Mutating a nanobody against the FdxN element excision controlling factor protein

The starting design is a nanobody of 118 residues, modelled against the FdxN element excision controlling factor protein from Cyanobacteriota, or possibly one domain of it. Every structure and every change in binding described here is a computational prediction, and none is an experimental observation.

Target sequence: MDKLNLYRELIQKLLTARAKLRSKSDPVESQTIFDTTKDHYQLVHVGWKDSSTRIYGCVLHIDIKDGKIWVQHDGTEDAIADQLVSEGVPKQDIVIAYHAPHVRQYTEFAVG

Starting nanobody: QVKLEESGGGLVQAGGSLRLSCAASGSTSSISVMGWFRQAPGKEREFVADIWLKLGIPYYADSVKGRFTIYRDNYKNTVYLQMNSLKPEDTAVYYCNAVSLRLGESYWGQGTQVTVSS

Residues are numbered sequentially along each chain, not by an antibody scheme. The nanobody sits across a helix near the target's N-terminus and a neighbouring stretch where another helix ends in a loop. From CDR2, W52 lies against the target's L6 and L10 and hydrogen bonds to its E9. The binder's I57, P58 and Y59 gather around the target's K13, while K54 and L55 reach the target's S86 and E87. The binder's D50 sits close to the target's E9, a pairing of like charges.

V33 in CDR1 and V99 in CDR3 also touch the target's L6, and L101 in CDR3 meets the target's Y7 and G88. The framework residues F37 and F47 lie against the target's M1. Each mutant is made from, and compared with, the best design so far, called the baseline.

1. L101F puts an aromatic ring in CDR3, where the leucine touches the target's Y7 and G88. The mutation is expected to hurt a great deal, and the model finds no reliable placement for the nanobody. With no new contacts to inspect, the reason is a guess: phenylalanine is just as nonpolar, but may be too large and rigid for this spot. L101 stays.

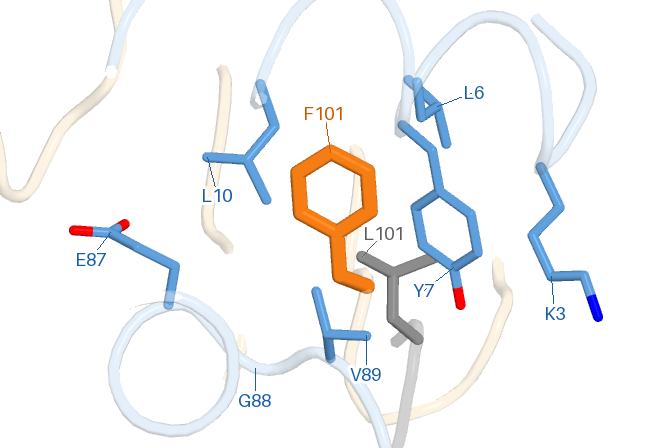
L101F near the target's L6, Y7 and G88, with the old side chain in gray, the new one in orange and target residues in blue. Dashes in these pictures mark polar contacts in a single prediction; the discussion ignores those that don't recur across predictions.

2. L55N replaces the CDR2 leucine that rests against the target's E87. The mutant comes out far behind in the prediction and has no dependable bound arrangement. Asparagine is close to leucine in size but polar, so the position may need a nonpolar surface. Even a glutamate offers such a surface along its stem, and the target's L10 and L14 are nearby. The baseline is unchanged.

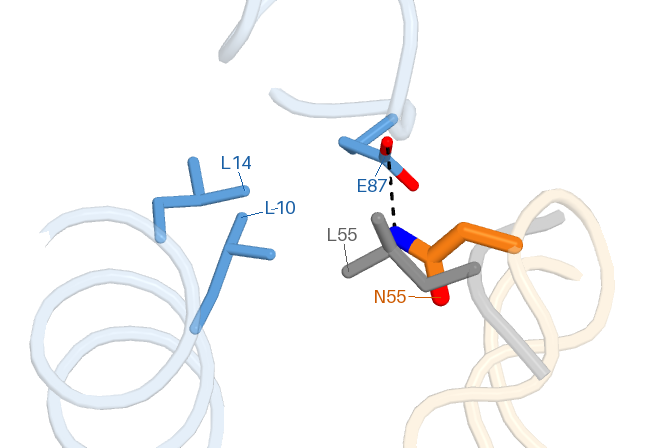
L55N with the target's L10, L14 and E87.

3. S106D adds a negative charge at a CDR3 position that has no consistent contact with the target. Predicted binding stays about the same. The aspartate hydrogen bonds to the backbone of the target's M1, and the binder's V99 now touches M1 too. A bond to an exposed chain end may do little more than replace one to water. The mutation is not kept.

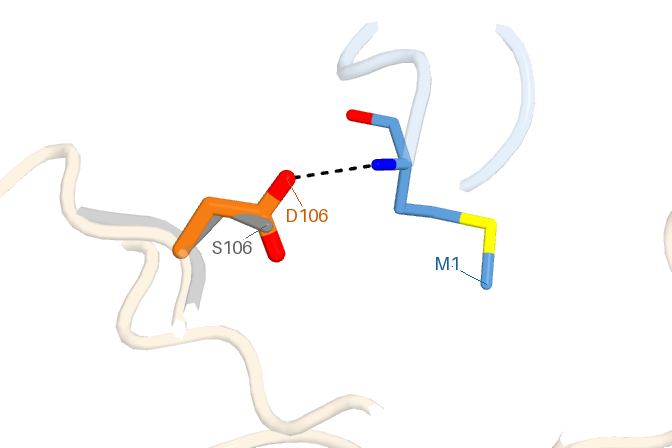
S106D beside the target's M1.

4. W52I exchanges the CDR2 tryptophan, which covers the target's L6 and L10 and hydrogen bonds to E9, for a branched aliphatic residue. This is predicted to diminish binding sharply, and no trustworthy complex emerges. Isoleucine has neither the broad ring nor a side-chain hydrogen bond donor, and either loss could matter. W52 remains.

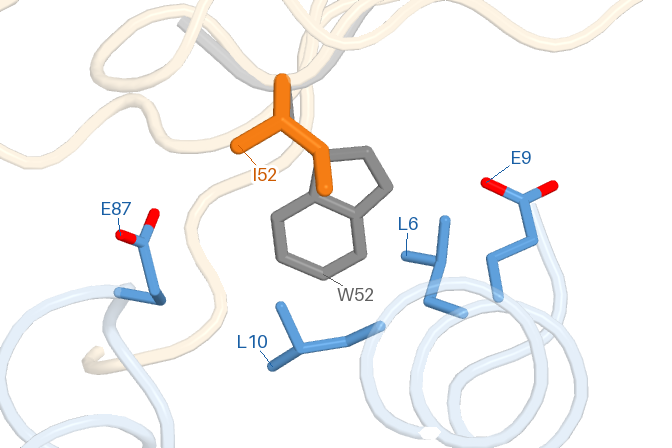
W52I overlaid on the baseline's pose, with the target's L6, E9, L10 and E87.

5. P58E alters a CDR2 residue whose backbone hydrogen bonds to the target's K13. The modelled interaction is essentially unchanged, and the same bond forms with glutamate in place. A contact made by the main chain can survive a very different side chain, which probably explains the tolerance. The baseline keeps its proline.

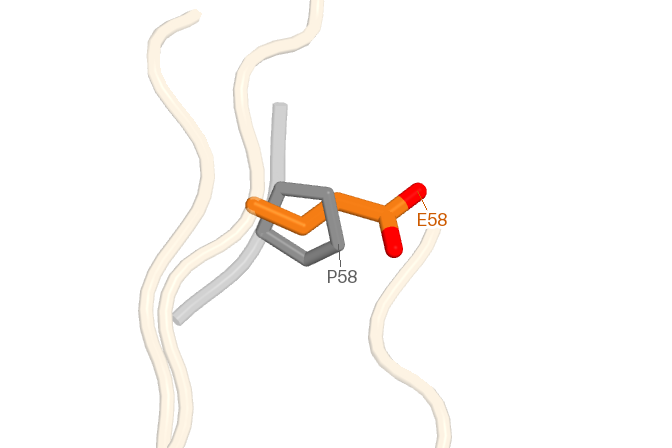
P58E, with no target residue close enough to be drawn.

6. Y59D puts a short acid in place of the CDR2 tyrosine that lies against the target's E9 and K13. The mutant comes out ahead in the prediction. D59 still touches E9, although this brings like charges together, and the binder's W52 gains contact with K13. The new charge pairing does not explain the gain. Perhaps removing the bulky ring lets CDR2 settle better against the helix. Y59D joins the baseline.

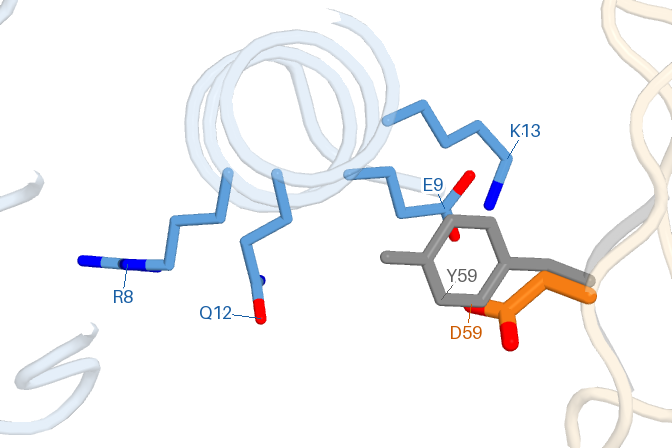
Y59D with the target's R8, E9, Q12 and K13.

7. V99R and L101H change CDR3 together, where the valine touches the target's L6 and the leucine touches Y7 and G88. The pair is expected to hurt severely, and the model cannot settle on how the proteins meet. Placing a charged residue and a polar ring against a largely nonpolar patch is a plausible cause, but their effects cannot be separated. Both are discarded.

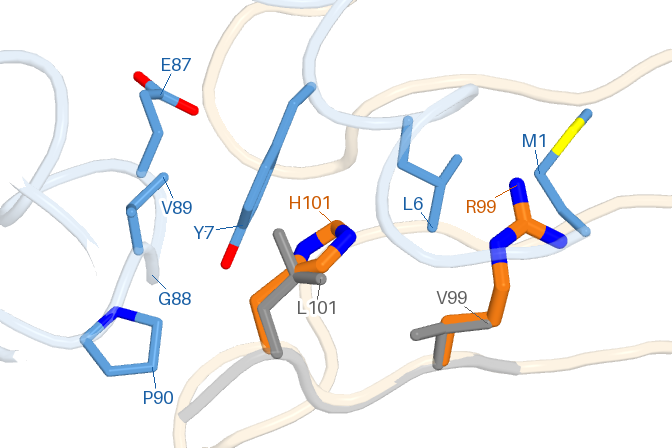
V99R and L101H overlaid on the baseline's pose, near the target's M1, L6, Y7 and G88.

8. K54R and I57D both fall in CDR2. The lysine hydrogen bonds to the backbone of the target's S86 and touches E87, while the isoleucine lies along the target's K13. Together the mutations are predicted to boost binding. R54 touches S86 and E87, with a hydrogen bond to the first and a salt bridge to the second. D57 keeps the contact with K13 and adds a salt bridge to it. Matching charges at both sites is the likely benefit, though neither mutation can be credited alone. Both are carried forward.

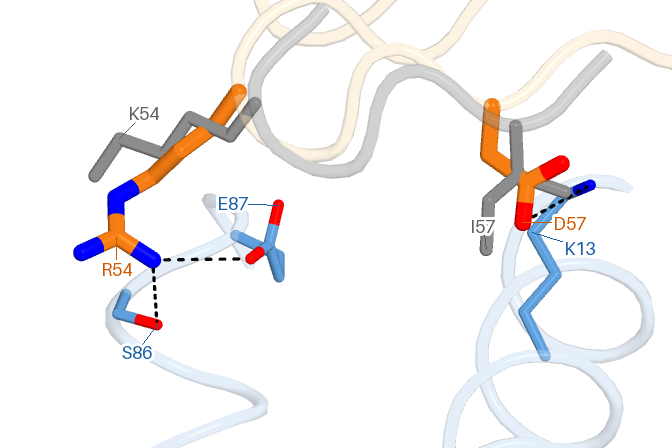
K54R and I57D with the target's K13, S86 and E87.

9. R54H and D57S replace the residues that form those salt bridges to the target's E87 and K13. The mutant comes out about level in the prediction. H54 touches and hydrogen bonds to E87, and S57 does the same with K13. This tempers the previous explanation: well-placed polar groups seem able to serve about as well as full charges, perhaps because water weakens exposed salt bridges. The baseline retains R54 and D57.

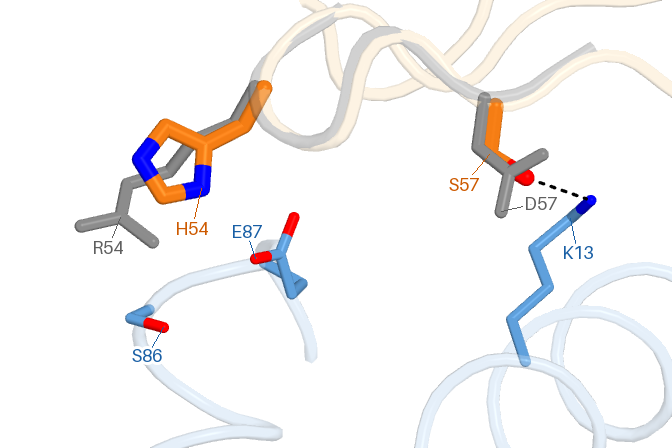
R54H and D57S with the target's K13, S86 and E87.

10. L55Y enlarges the CDR2 leucine, which in this baseline touches the target's L14 as well as E87. The modelled interaction gets much weaker. Tyrosine reaches the same residues, so the contacts do not account for the drop. Taken with L55N, the result suggests that the site suits a compact nonpolar side chain and copes poorly with polar groups or extra bulk. L55 stays.

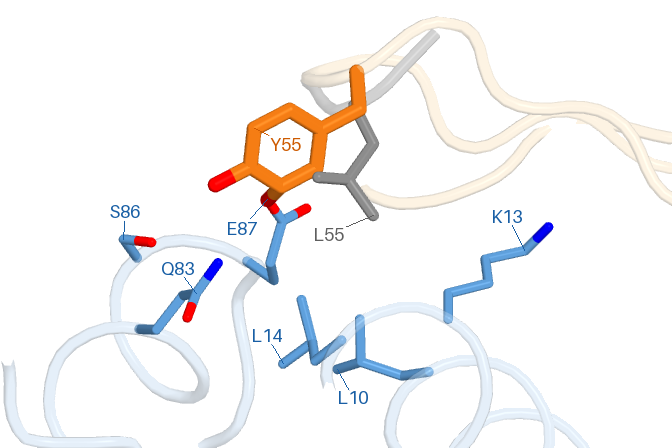
L55Y among the target's L10, K13, L14 and E87.

11. S32N and W52Y combine changes in CDR1 and CDR2. The serine only grazes the target's E87 and G88, whereas the tryptophan touches L6, L10 and K13 and hydrogen bonds to E9. The combination is expected to hurt. N32 is as marginal as the serine. Y52 still touches L6 and L10 and bonds to the backbone of L6, but loses E9 and K13. The binder's L55 gains contact with K13 and a backbone hydrogen bond to E87, while its R102 loses a main-chain hydrogen bond with the target's G88. The smaller ring at 52 is the likelier cause, though it is not tested alone. Neither mutation is kept.

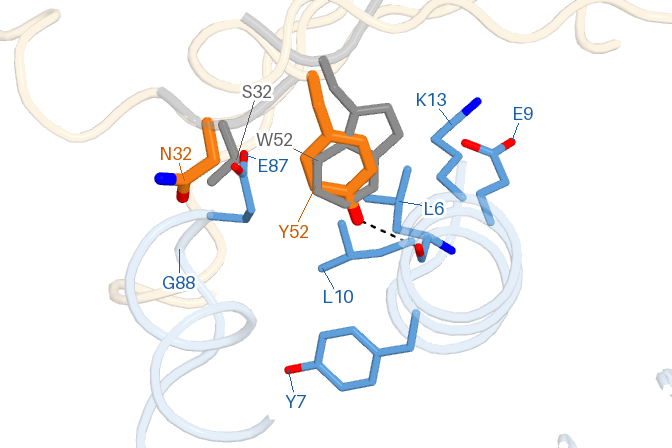
S32N and W52Y with the target's L6, E9, L10, K13, E87 and G88.

12. D57E and V99I each add a carbon to a side chain. The CDR2 aspartate forms a salt bridge with the target's K13, and the CDR3 valine touches the target's M1 and L6. The mutant comes out behind in the prediction. E57 touches K13 without the salt bridge, I99 touches only L6, and the binder's N97 loses its hydrogen bond to the backbone of M1. Either mutation could be responsible, and the lost contacts suggest that length matters even when chemistry is conserved. The baseline stands.

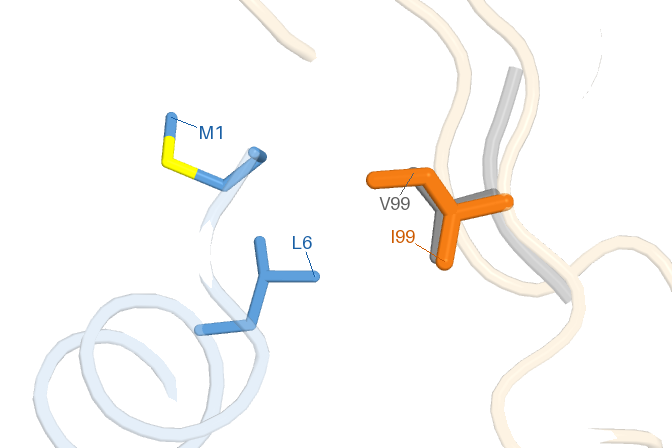
V99I with the target's M1 and L6.

13. D59S removes a charge from CDR2. In the current baseline, the aspartate forms a salt bridge with the target's K13 but also presses against the like-charged E9. The mutation is predicted to boost binding. Serine hydrogen bonds to K13 and no longer sets a negative charge beside E9. All three residues seen at 59 fit one reading: a small side chain suits this spot, and a neutral one can engage the lysine without repelling the glutamate. S59 enters the baseline.

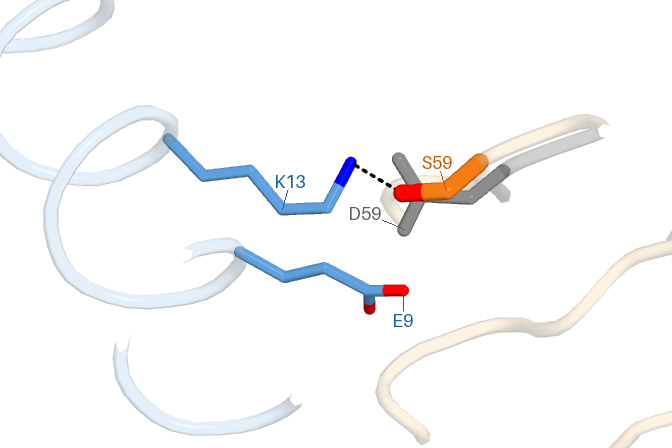
D59S with the target's E9 and K13.

14. N97V replaces the CDR3 asparagine that hydrogen bonds to the backbone of the target's M1. It is expected to make little difference. Valine makes a nonpolar contact with M1 instead, apparently an even trade. As with S106D, changing the contacts at the target's N-terminus has little predicted effect. N97 is retained.

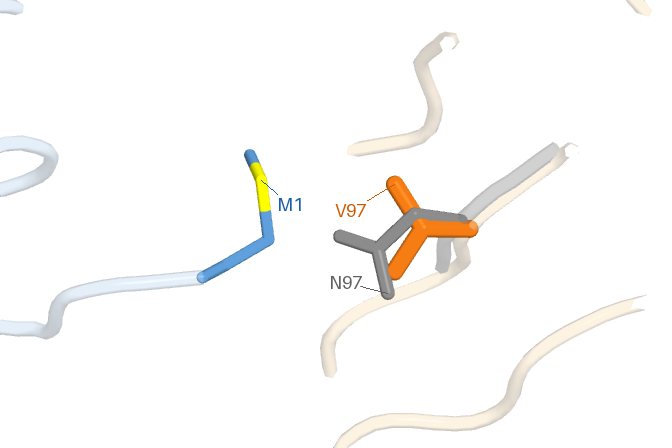
N97V beside the target's M1.

15. L101F returns on the current baseline, where the leucine still touches the target's Y7 and G88. The modelled interaction gets weaker, though less drastically than in the first mutant, and this time there is a complex to examine. Phenylalanine spreads over the target's K3, L6, Y7, G88 and P90, but the main-chain hydrogen bond between the binder's R102 and G88 disappears. The ring may nudge CDR3 away from the target's loop, so that wider contact comes with a poorer fit. The leucine stays.

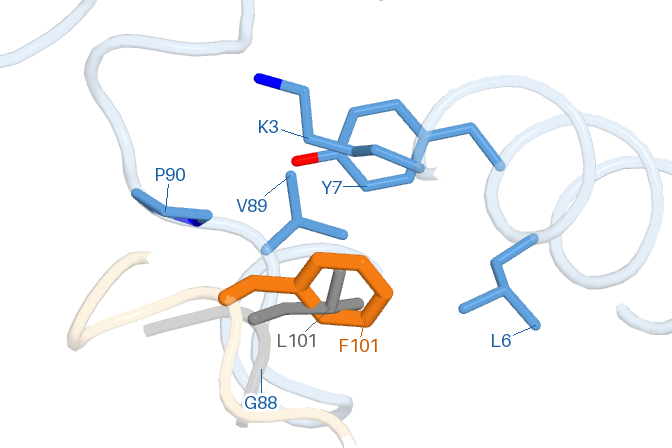
L101F among the target's K3, L6, Y7, G88 and P90.

16. R54T and L101E alter CDR2 and CDR3. In this baseline the arginine touches the target's S86 and E87, with no salt bridge, and the leucine meets Y7 and G88. The pair is predicted to diminish binding greatly, leaving no credible bound arrangement. A charge at the nonpolar 101 site is a reasonable suspect, but the short threonine may also fail to reach its partners. Both are dropped.

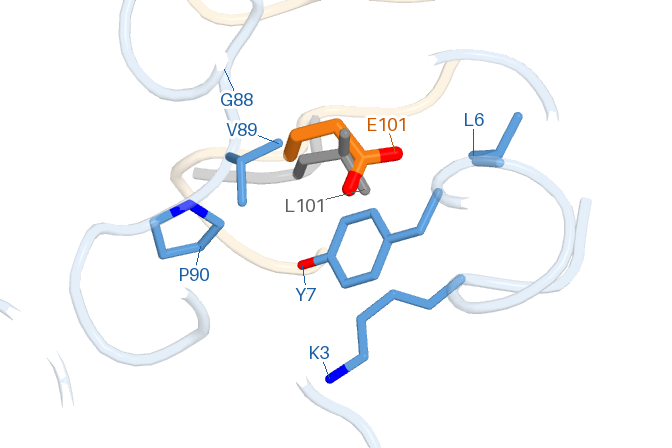
L101E overlaid on the baseline's pose, near the target's K3, L6, Y7, G88 and P90.

17. L55F and D57N change nearby CDR2 residues. The leucine touches the target's K13, L14 and E87, and the aspartate forms its salt bridge with K13. The mutant comes out behind in the prediction. F55 keeps the leucine's partners, reaches the target's A17 and adds a backbone hydrogen bond to E87. N57 trades the salt bridge for hydrogen bonding to K13. Since a neutral serine at 57 is tolerated alongside H54, the ring at 55 may be the greater problem, but the pair cannot prove it. Neither is adopted.

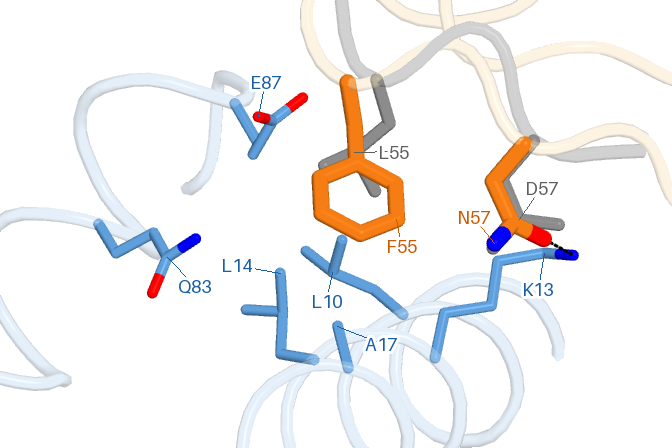
L55F and D57N with the target's L10, K13, L14, A17 and E87.

The best design overall is mutant 13, which differs from the start by K54R, I57D and Y59S, all in CDR2. It comes out far ahead of the starting design in the prediction, and the model places it on the target with confidence.

Final nanobody: QVKLEESGGGLVQAGGSLRLSCAASGSTSSISVMGWFRQAPGKEREFVADIWLRLGDPSYADSVKGRFTIYRDNYKNTVYLQMNSLKPEDTAVYYCNAVSLRLGESYWGQGTQVTVSS

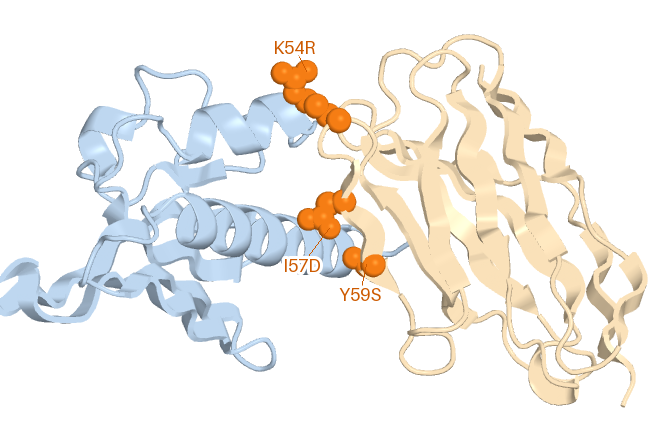
The whole final complex, with the target in pale blue, the nanobody in pale orange and the side chains that differ from the start as orange spheres.

Against this target, the predictions favor a closely fitted nonpolar core with polar residues beside it. The binder's W52 covers the target's L6, L10 and K13 while bonding to E9. Leucine is preferred at 55, against the target's L14 and E87, and at 101, against Y7 and G88, where it leaves the main-chain bond from R102 intact. V33 and V99 support the contact with the target's L6, and F37 and F47 meet its M1.

Around the target's K13, the predictions favor short polar side chains: aspartate at 57 and a neutral serine at 59. Near the target's S86 and E87, they favor arginine at 54, although histidine there with serine at 57 does about as well. The changes tried at 58, 97 and 106 make little predicted difference.

The changes to avoid, as modelled, are a smaller residue at 52, an aromatic or polar replacement for either leucine, and a bulky ring at 59, where an acid beside the target's E9 is also second to serine. Longer side chains at 57 and 99 deserve caution, though they are tested only in combinations. Throughout, the predictions reward fit more consistently than added contact.